# Nanobody swaps against a winged helix regulator

An arginine on a target loop stands out at this site: in the starting model, it meets two binder aspartates and also hydrogen-bonds to the binder's backbone. It belongs to a winged helix family transcriptional regulator from Streptomycetaceae, which presents four more arginines to the nanobody's CDR3 loop. All structures and binding effects here are computed, not measured.

Target: MPVRYPRAIALRTLCPQPPAAPRAGGGLTVDRDLRTASVDGRPLKLTYLEFELLAHLAAHPRQVHSRRQLMVQVWRQPAVGDIRTVDVHIARLRRKLGPAYRAAIATVRQVGYLYDPARVS

Starting nanobody: QVQLVETGGGLVQPGGSLRLSCAASGFTFSSAHMGWARQVPGKGLEWVSRIFTDGFIDYQDSVKGRFTISRDNAKSTVYLQMNSLKPEDTAVYYCAKLEYSGDDIDLLWGQGTQVTVSS

The two are predicted to dock like this:
């Protein structure tokens, strides 16, 4: 079963080639000392946990974190109960990053999340 | 059926070299993004290197300048040349076929090959 986001389902086989290889990005910045993040120079309005999540992922690029690991490392809580809060915060963060930068946070299906510098422009 | 078989791991002293190979079958190799990931004991999974169909190559910061990924489409094989090995490179190395879909990455990977760097 393909897991894809076709731009035109009826024209999937006639569309351009599969997405090109991701590129390292340059317009997303995260400053842990100032506790600020911006895209293309525009400040992001992040909650405390959204910033902590982004900052943690960006500090460990290309490392895949399970939802359980993120509960411990970012929420500072035992990885019990409702780990779906990780998914909710990832979704909020992606929305705030916007379409040009949301790809910096990648989902490795059935494993977890990572900050992927190769996936931003 | 998609199959990825890693070889070339082993025990090596710090400063040594190893070359990993990954024989692929069951898919159109030249149209697939390929890569190497590693599972470090006590840590999560991380990308070591990726080679994309458009020629772009990505490396984990800690291996840049020491590791070189390459592919041979005629042999359906991807390689990882690992030089100047350090104890922190000790891991199980997995060859992976990567498929990107929106925010998602689907992986198929092989059985892995152990690399141990110890004096």
């Amino acid at each position: 079963m393909p897991v894809r986001y076709p731009r035109a389902i009826a024209l999937r086989t006639l569309c351009p080639q599969p997405p090109a290889a991701p590129r390292a990005g340059g317009g997303l910045t995260v400053d842990r000392d100032l506790r600020t993040a911006s895209v293309d120079g525009r400040p992001l309005k992040l909650t405390y946990l959204e910033f902590e999540l982004l900052a943690h992922l960006a500090a460990h690029p290309r490392q895949v974190h399970s939802r359980r690991q993120l509960m411990v490392q970012v929420w500072r809580q035992p990885a019990v109960g409702d780990i779906r809060t990780v998914d909710v915060h990832i979704a909020r963060l992606r929305r705030k990053l916007g379409p040009a930068y949301r790809a910096a946070i990648a989902t490795v299906r059935q494993v977890g999340y990572l900050y992927d510098p190769a996936r931003v422009s | 059926q998609v199959q990825l078989v890693e070889t070339g791991g082993g025990l090596v002293q710090p400063g040594g070299s190893l070359r990993l190979s990954c024989a692929a079958s069951g898919f159109t190799f030249s149209s697939a993004h390929m890569g190497w990931a590693r599972q470090v004991p006590g840590k999560g999974l991380e990308w070591v290197s990726r080679i994309f169909t458009d020629g772009f190559i990505d490396y984990q910061d800690s291996v840049k300048g020491r590791f070189t990924i390459s592919r041979d489409n005629a042999k359906s094989t991807v390689y990882l040349q690992m030089n100047s090995l350090k104890p922190e490179d000790t891991a199980v190395y997995y060859c992976a076929k990567l498929e990107y879909s929106g925010d998602d990455i689907d992986l198929l990977w092989g059985q892995g090959t152990q690399v141990t760097v110890s004096s």

Numbering is sequential along each chain, rather than by antibody convention, making that loop arginine R62. Each variant is built on and compared with the template, the best design so far. Swaps always refer to the binder.

## F52→Y + D106→I

F52 in CDR2 has no steady target contact, while D106 in CDR3 lies against target R109 and forms a salt bridge with it. The pair is predicted to be very harmful. No reliable pose emerges. Losing a polar partner for R109 may matter, but the swaps are not tested separately.

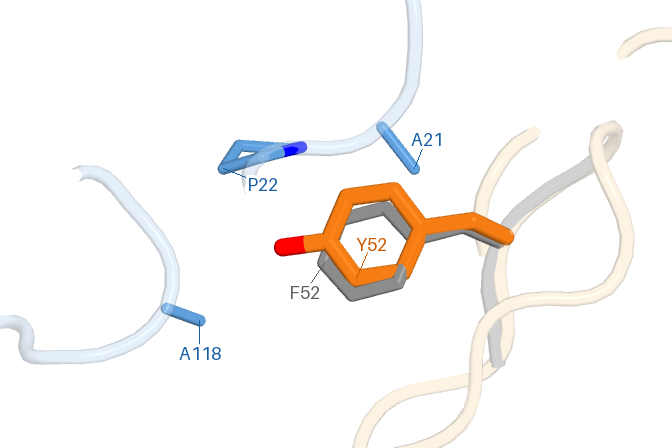
F52→Y overlaid on the template's pose near target A21, P22 and A118, with the old side chain gray, the new one orange and target residues blue. Only one of the repeated predictions is pictured each time, with dashes for its possible hydrogen bonds; a bond that most other predictions lack is treated as absent in the text.

## H33→I + F56→V

H33 in CDR1 makes no lasting contact, and F56 in CDR2 grazes target A118. This variant is computed to be unfavorable. Neither new residue engages the target, and the pose shifts, costing binder D58 its packing against A118 and binder Y59 its backbone hydrogen bond to R62. One or both rings may help position CDR2.

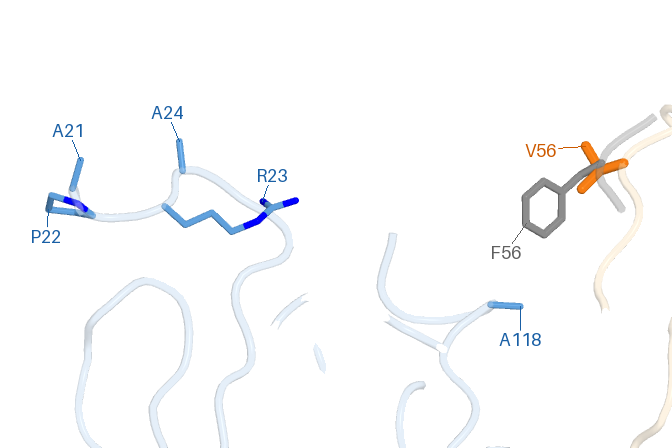
F56→V with target A21, P22, R23, A24 and A118.

## S101→V

S101 sits in CDR3 without a steady target partner. The swap is predicted to be harmless but brings no gain, so the template stays. Valine finds no partner either, which may explain the tolerance, although binder D106 stops packing against R109.

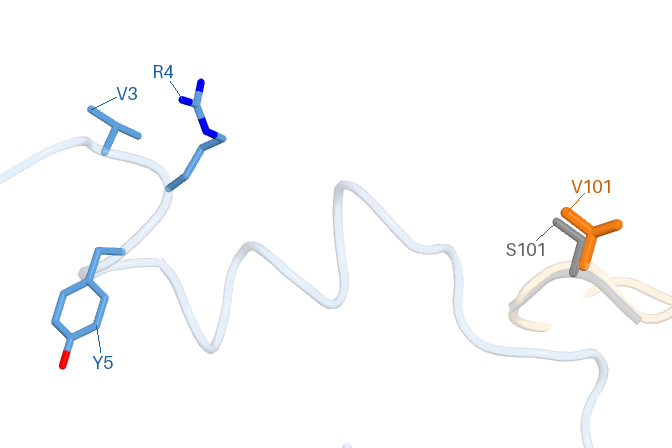
S101→V with target V3, R4 and Y5.

## F52→E + D103→E

F52 lacks a stable contact, whereas D103 in CDR3 forms salt bridges with target R94 and R102 and a backbone hydrogen bond with T107. The combination is predicted to be helpful and becomes the template. In a shifted pose, E103 lies along both arginines and keeps the T107 bond, but bridges only to R102. E52 remains unengaged. Longer reach at 103 or extra negative charge near a basic site could contribute.

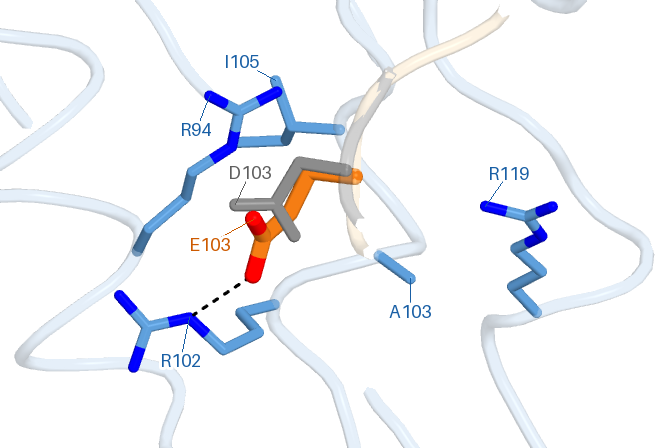
D103→E among target R94, R102, A103, I105 and R119.

## D106→Q

D106 rests against target R109 and pairs with its charge. The swap is computed to be neutral and is not kept. Glutamine preserves the packing without the salt bridge, and binder W47 gains contact with R62. The charge at 106 thus appears dispensable.

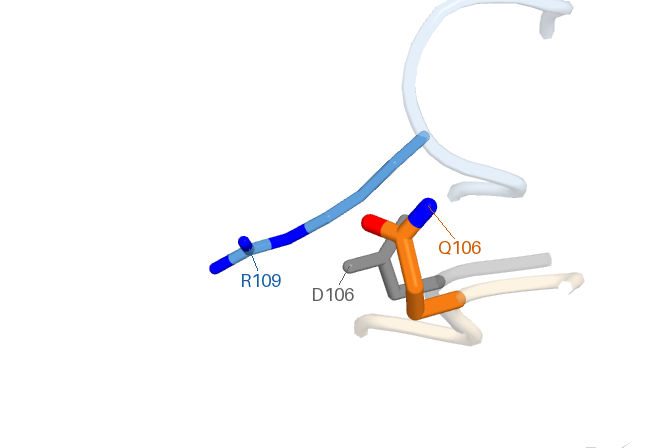
D106→Q beside target R109.

## R50→M + Y100→D

R50 in CDR2 forms a salt bridge with target D116, and Y100 in CDR3 brushes R119. Together the swaps are computed to be strongly unfavorable. The binder cannot be placed with confidence. Methionine's inability to pair with D116 is a plausible cause, though losing the tyrosine ring may also count.

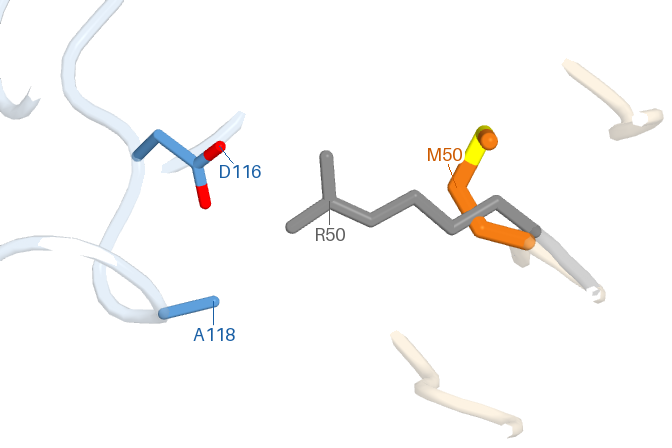
R50→M overlaid on the template's pose, with target D116 and A118.

## L107→A

L107 in CDR3 leans on target V108. Trimming it is predicted to be helpful, and alanine joins the template. A107 has no steady contact, but binder I105 recovers packing against V108. The smaller side chain may let that neighbor settle in.

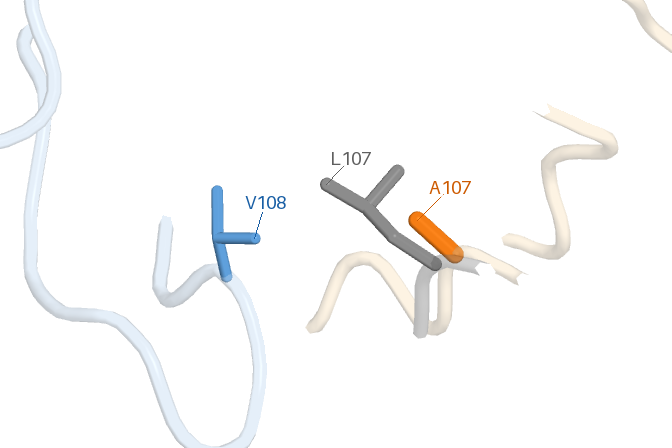
L107→A beside target V108.

## I105→E

Binder I105 in CDR3 covers target A106 and V108 while its backbone pairs with T107 and R109. This swap is predicted to be severely harmful. No dependable pose remains, probably because a carboxylate would have to shed water to occupy this nonpolar patch.

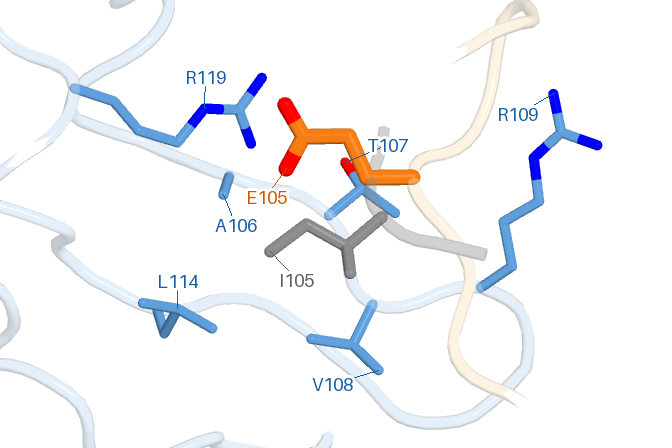
I105→E overlaid on the template's pose, with target A106 through R109, L114 and R119.

## D54→N + E103→Y

D54 in CDR2 has no regular partner, while E103 lies against target R94 and R102, bridging to the latter. The variant is predicted to be harmless, with no advantage, and is set aside. N54 stays free. Y103 gives up the salt bridge, retains the arginine packing and T107 bond, and reaches target A103, so broader contact may offset the lost charge.

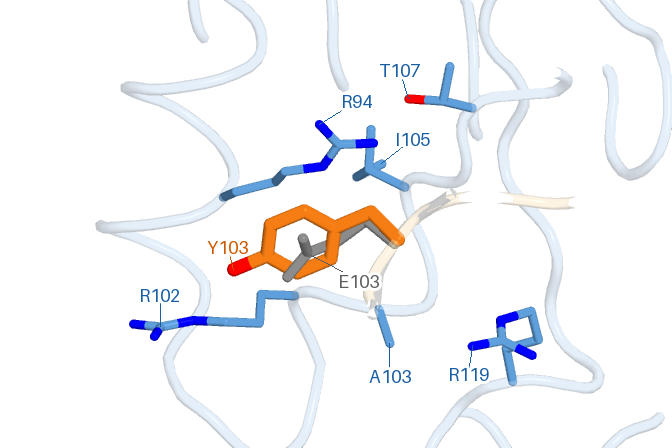
E103→Y with target R94, R102, A103 and T107.

## I105→T

Binder I105 again starts against the target strand at A106 and V108. Threonine is computed to be highly unfavorable. It yields no trustworthy pose despite sharing isoleucine's branched shape. Being smaller and polar, it suggests, together with glutamate, that this position needs hydrophobic bulk.

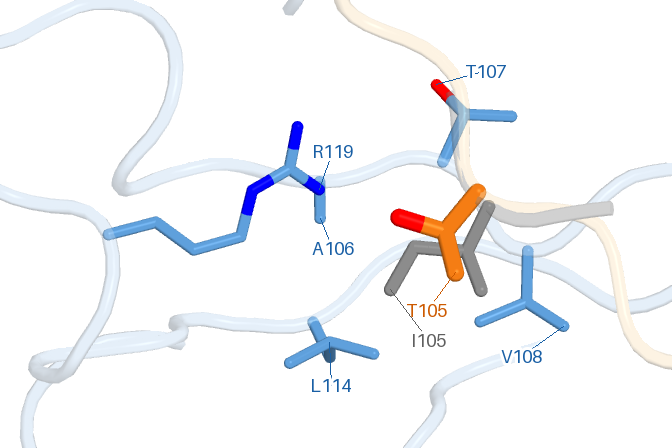
I105→T overlaid on the template's pose, with target A106, T107, V108, L114 and R119.

## F56→E + D106→I

In this template, F56 rests on target A118 and D106 on R109. The pair is predicted to be very harmful. The binder shifts, E56 makes no steady contact, and I106 only skims R109. Both variants containing I106 fare badly, which casts suspicion on it, but each carries a second swap.

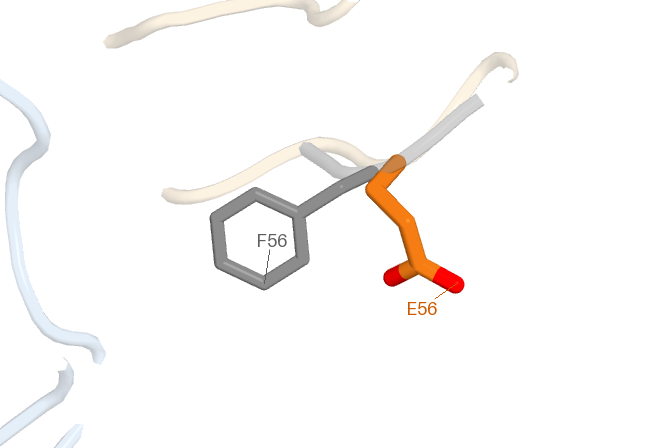
F56→E with the old binder overlaid on the new pose and no target residue close enough to draw.

## A32→S + E52→W + D54→G + D104→E

A32 in CDR1 and E52 and D54 in CDR2 lack steady contacts, while D104 in CDR3 packs and pairs with target R109. The set is computed to be favorable, and all four enter the template. E104 maintains both interactions, W52 lightly touches A118, and S32 and G54 stay unengaged. As the pose shifts, binder W47 meets V108, and binder D58 replaces F56 in packing against A118. This reseating may explain the gain, but no single swap can be credited.

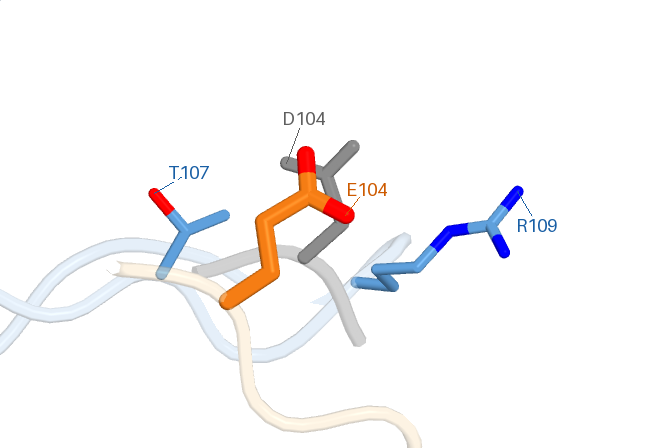
D104→E with target T107 and R109.

## F56→W

F56 now has only glancing contact with target A118. Enlarging the ring is predicted to be harmful. W56 reaches target P18 and P19, while binder D58 loses its packing against A118. The new proline contacts apparently do not compensate for a poorer fit at the main site.

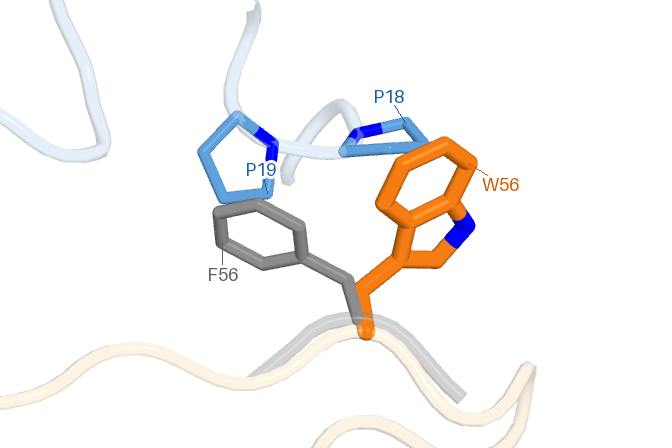
F56→W with the old binder overlaid on the new pose, beside target P18 and P19.

## D58→G

D58 in CDR2 forms a salt bridge with target R62 and touches A118, though it sits near the like-charged D116. Removing its side chain is computed to be strongly unfavorable. No convincing pose results, suggesting that its contacts outweigh any repulsion. Glycine may also loosen the backbone.

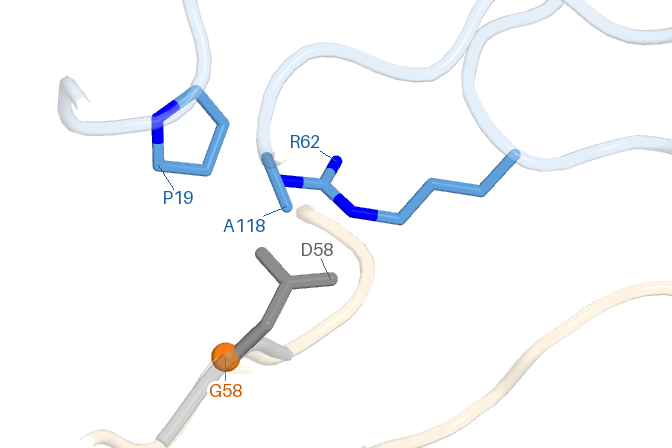
D58→G overlaid on the template's pose, with target P19, R62 and A118.

## D58→E + Y100→F

D58 pairs with target R62, and Y100 lies against R119. These chemically conservative swaps are predicted to be severely harmful. The model gives no reliable placement. Glutamate may be too long for the space between R62 and D116, but loss of the tyrosine hydroxyl cannot be excluded as a cause.

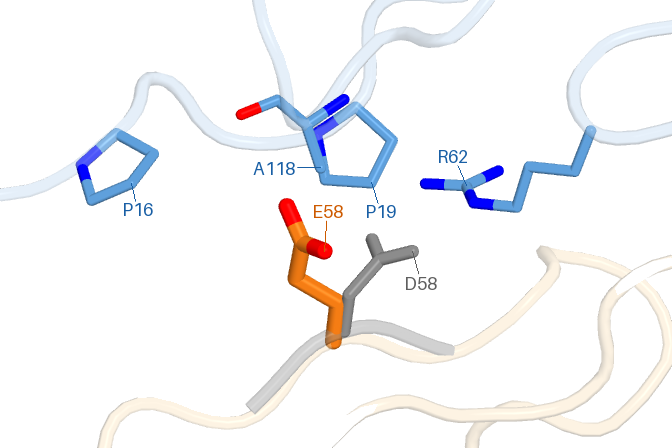
D58→E overlaid on the template's pose, with target P16, P19, R62 and A118.

## G102→Y + E103→F

In CDR3, the G102 backbone hydrogen-bonds to target R119, while E103 contacts R94 and bridges to R102. The variant is computed to be unfavorable. Both rings pack against R102 and the backbone bonds persist, but the salt bridge disappears and the pose shifts. Since tyrosine at 103 is tolerated in another variant, replacing the flexible glycine may be the larger cost.

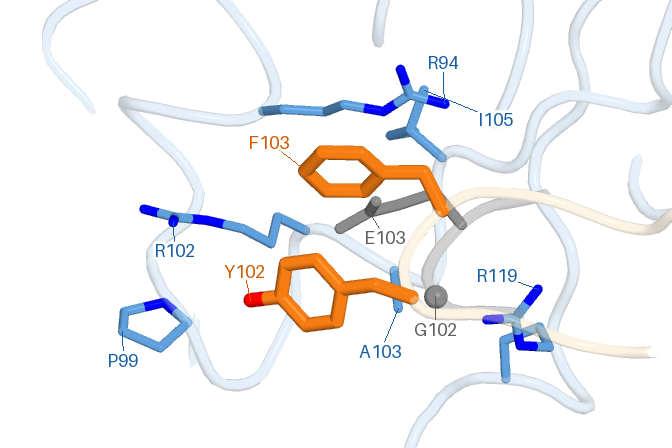
G102→Y + E103→F with target R94, P99, R102, A103 and R119.

## The final template

The best design comes from A32→S + E52→W + D54→G + D104→E and inherits D103→E and L107→A. Relative to the start, these changes together are computed to be strongly favorable, and the interface is modelled with confidence.

Final nanobody: QVQLVETGGGLVQPGGSLRLSCAASGFTFSSSHMGWARQVPGKGLEWVSRIWTGGFIDYQDSVKGRFTISRDNAKSTVYLQMNSLKPEDTAVYYCAKLEYSGEEIDALWGQGTQVTVSS

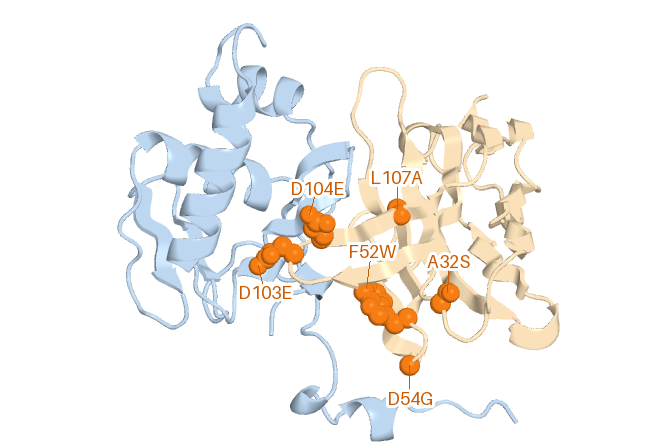
The final complex, with the target pale blue, the binder pale orange and side chains that differ from the start as orange spheres.

## What this target wants

The predictions favor a binder that grips two patches. At the first, binder framework residues L45 and W47 pair backbones with target V64 and R62, binder D58 and D61 meet the charge of R62, and binder R50 bridges to D116. Aspartate is the preferred choice at 58, and arginine is the safer one at 50, though it is only replaced in a paired swap.

At the second, CDR3 runs along a target strand, with hydrophobic binder I105 over A106 and V108 and a small alanine at binder position 107. Glutamates at 103 and 104 suit the surrounding arginines. Not every salt bridge appears necessary, since variants with Y103 or Q106 hold level.

Predicted binding suffers with polar side chains at 105, glycine at 58 or tryptophan at 56, where phenylalanine remains the best option tried. Paired swaps also advise caution with glutamate at 58, isoleucine at 106, and replacing H33, Y100 or G102. Above all, the models favor keeping acidic side chains beside the arginines and a hydrophobic one on the strand between them.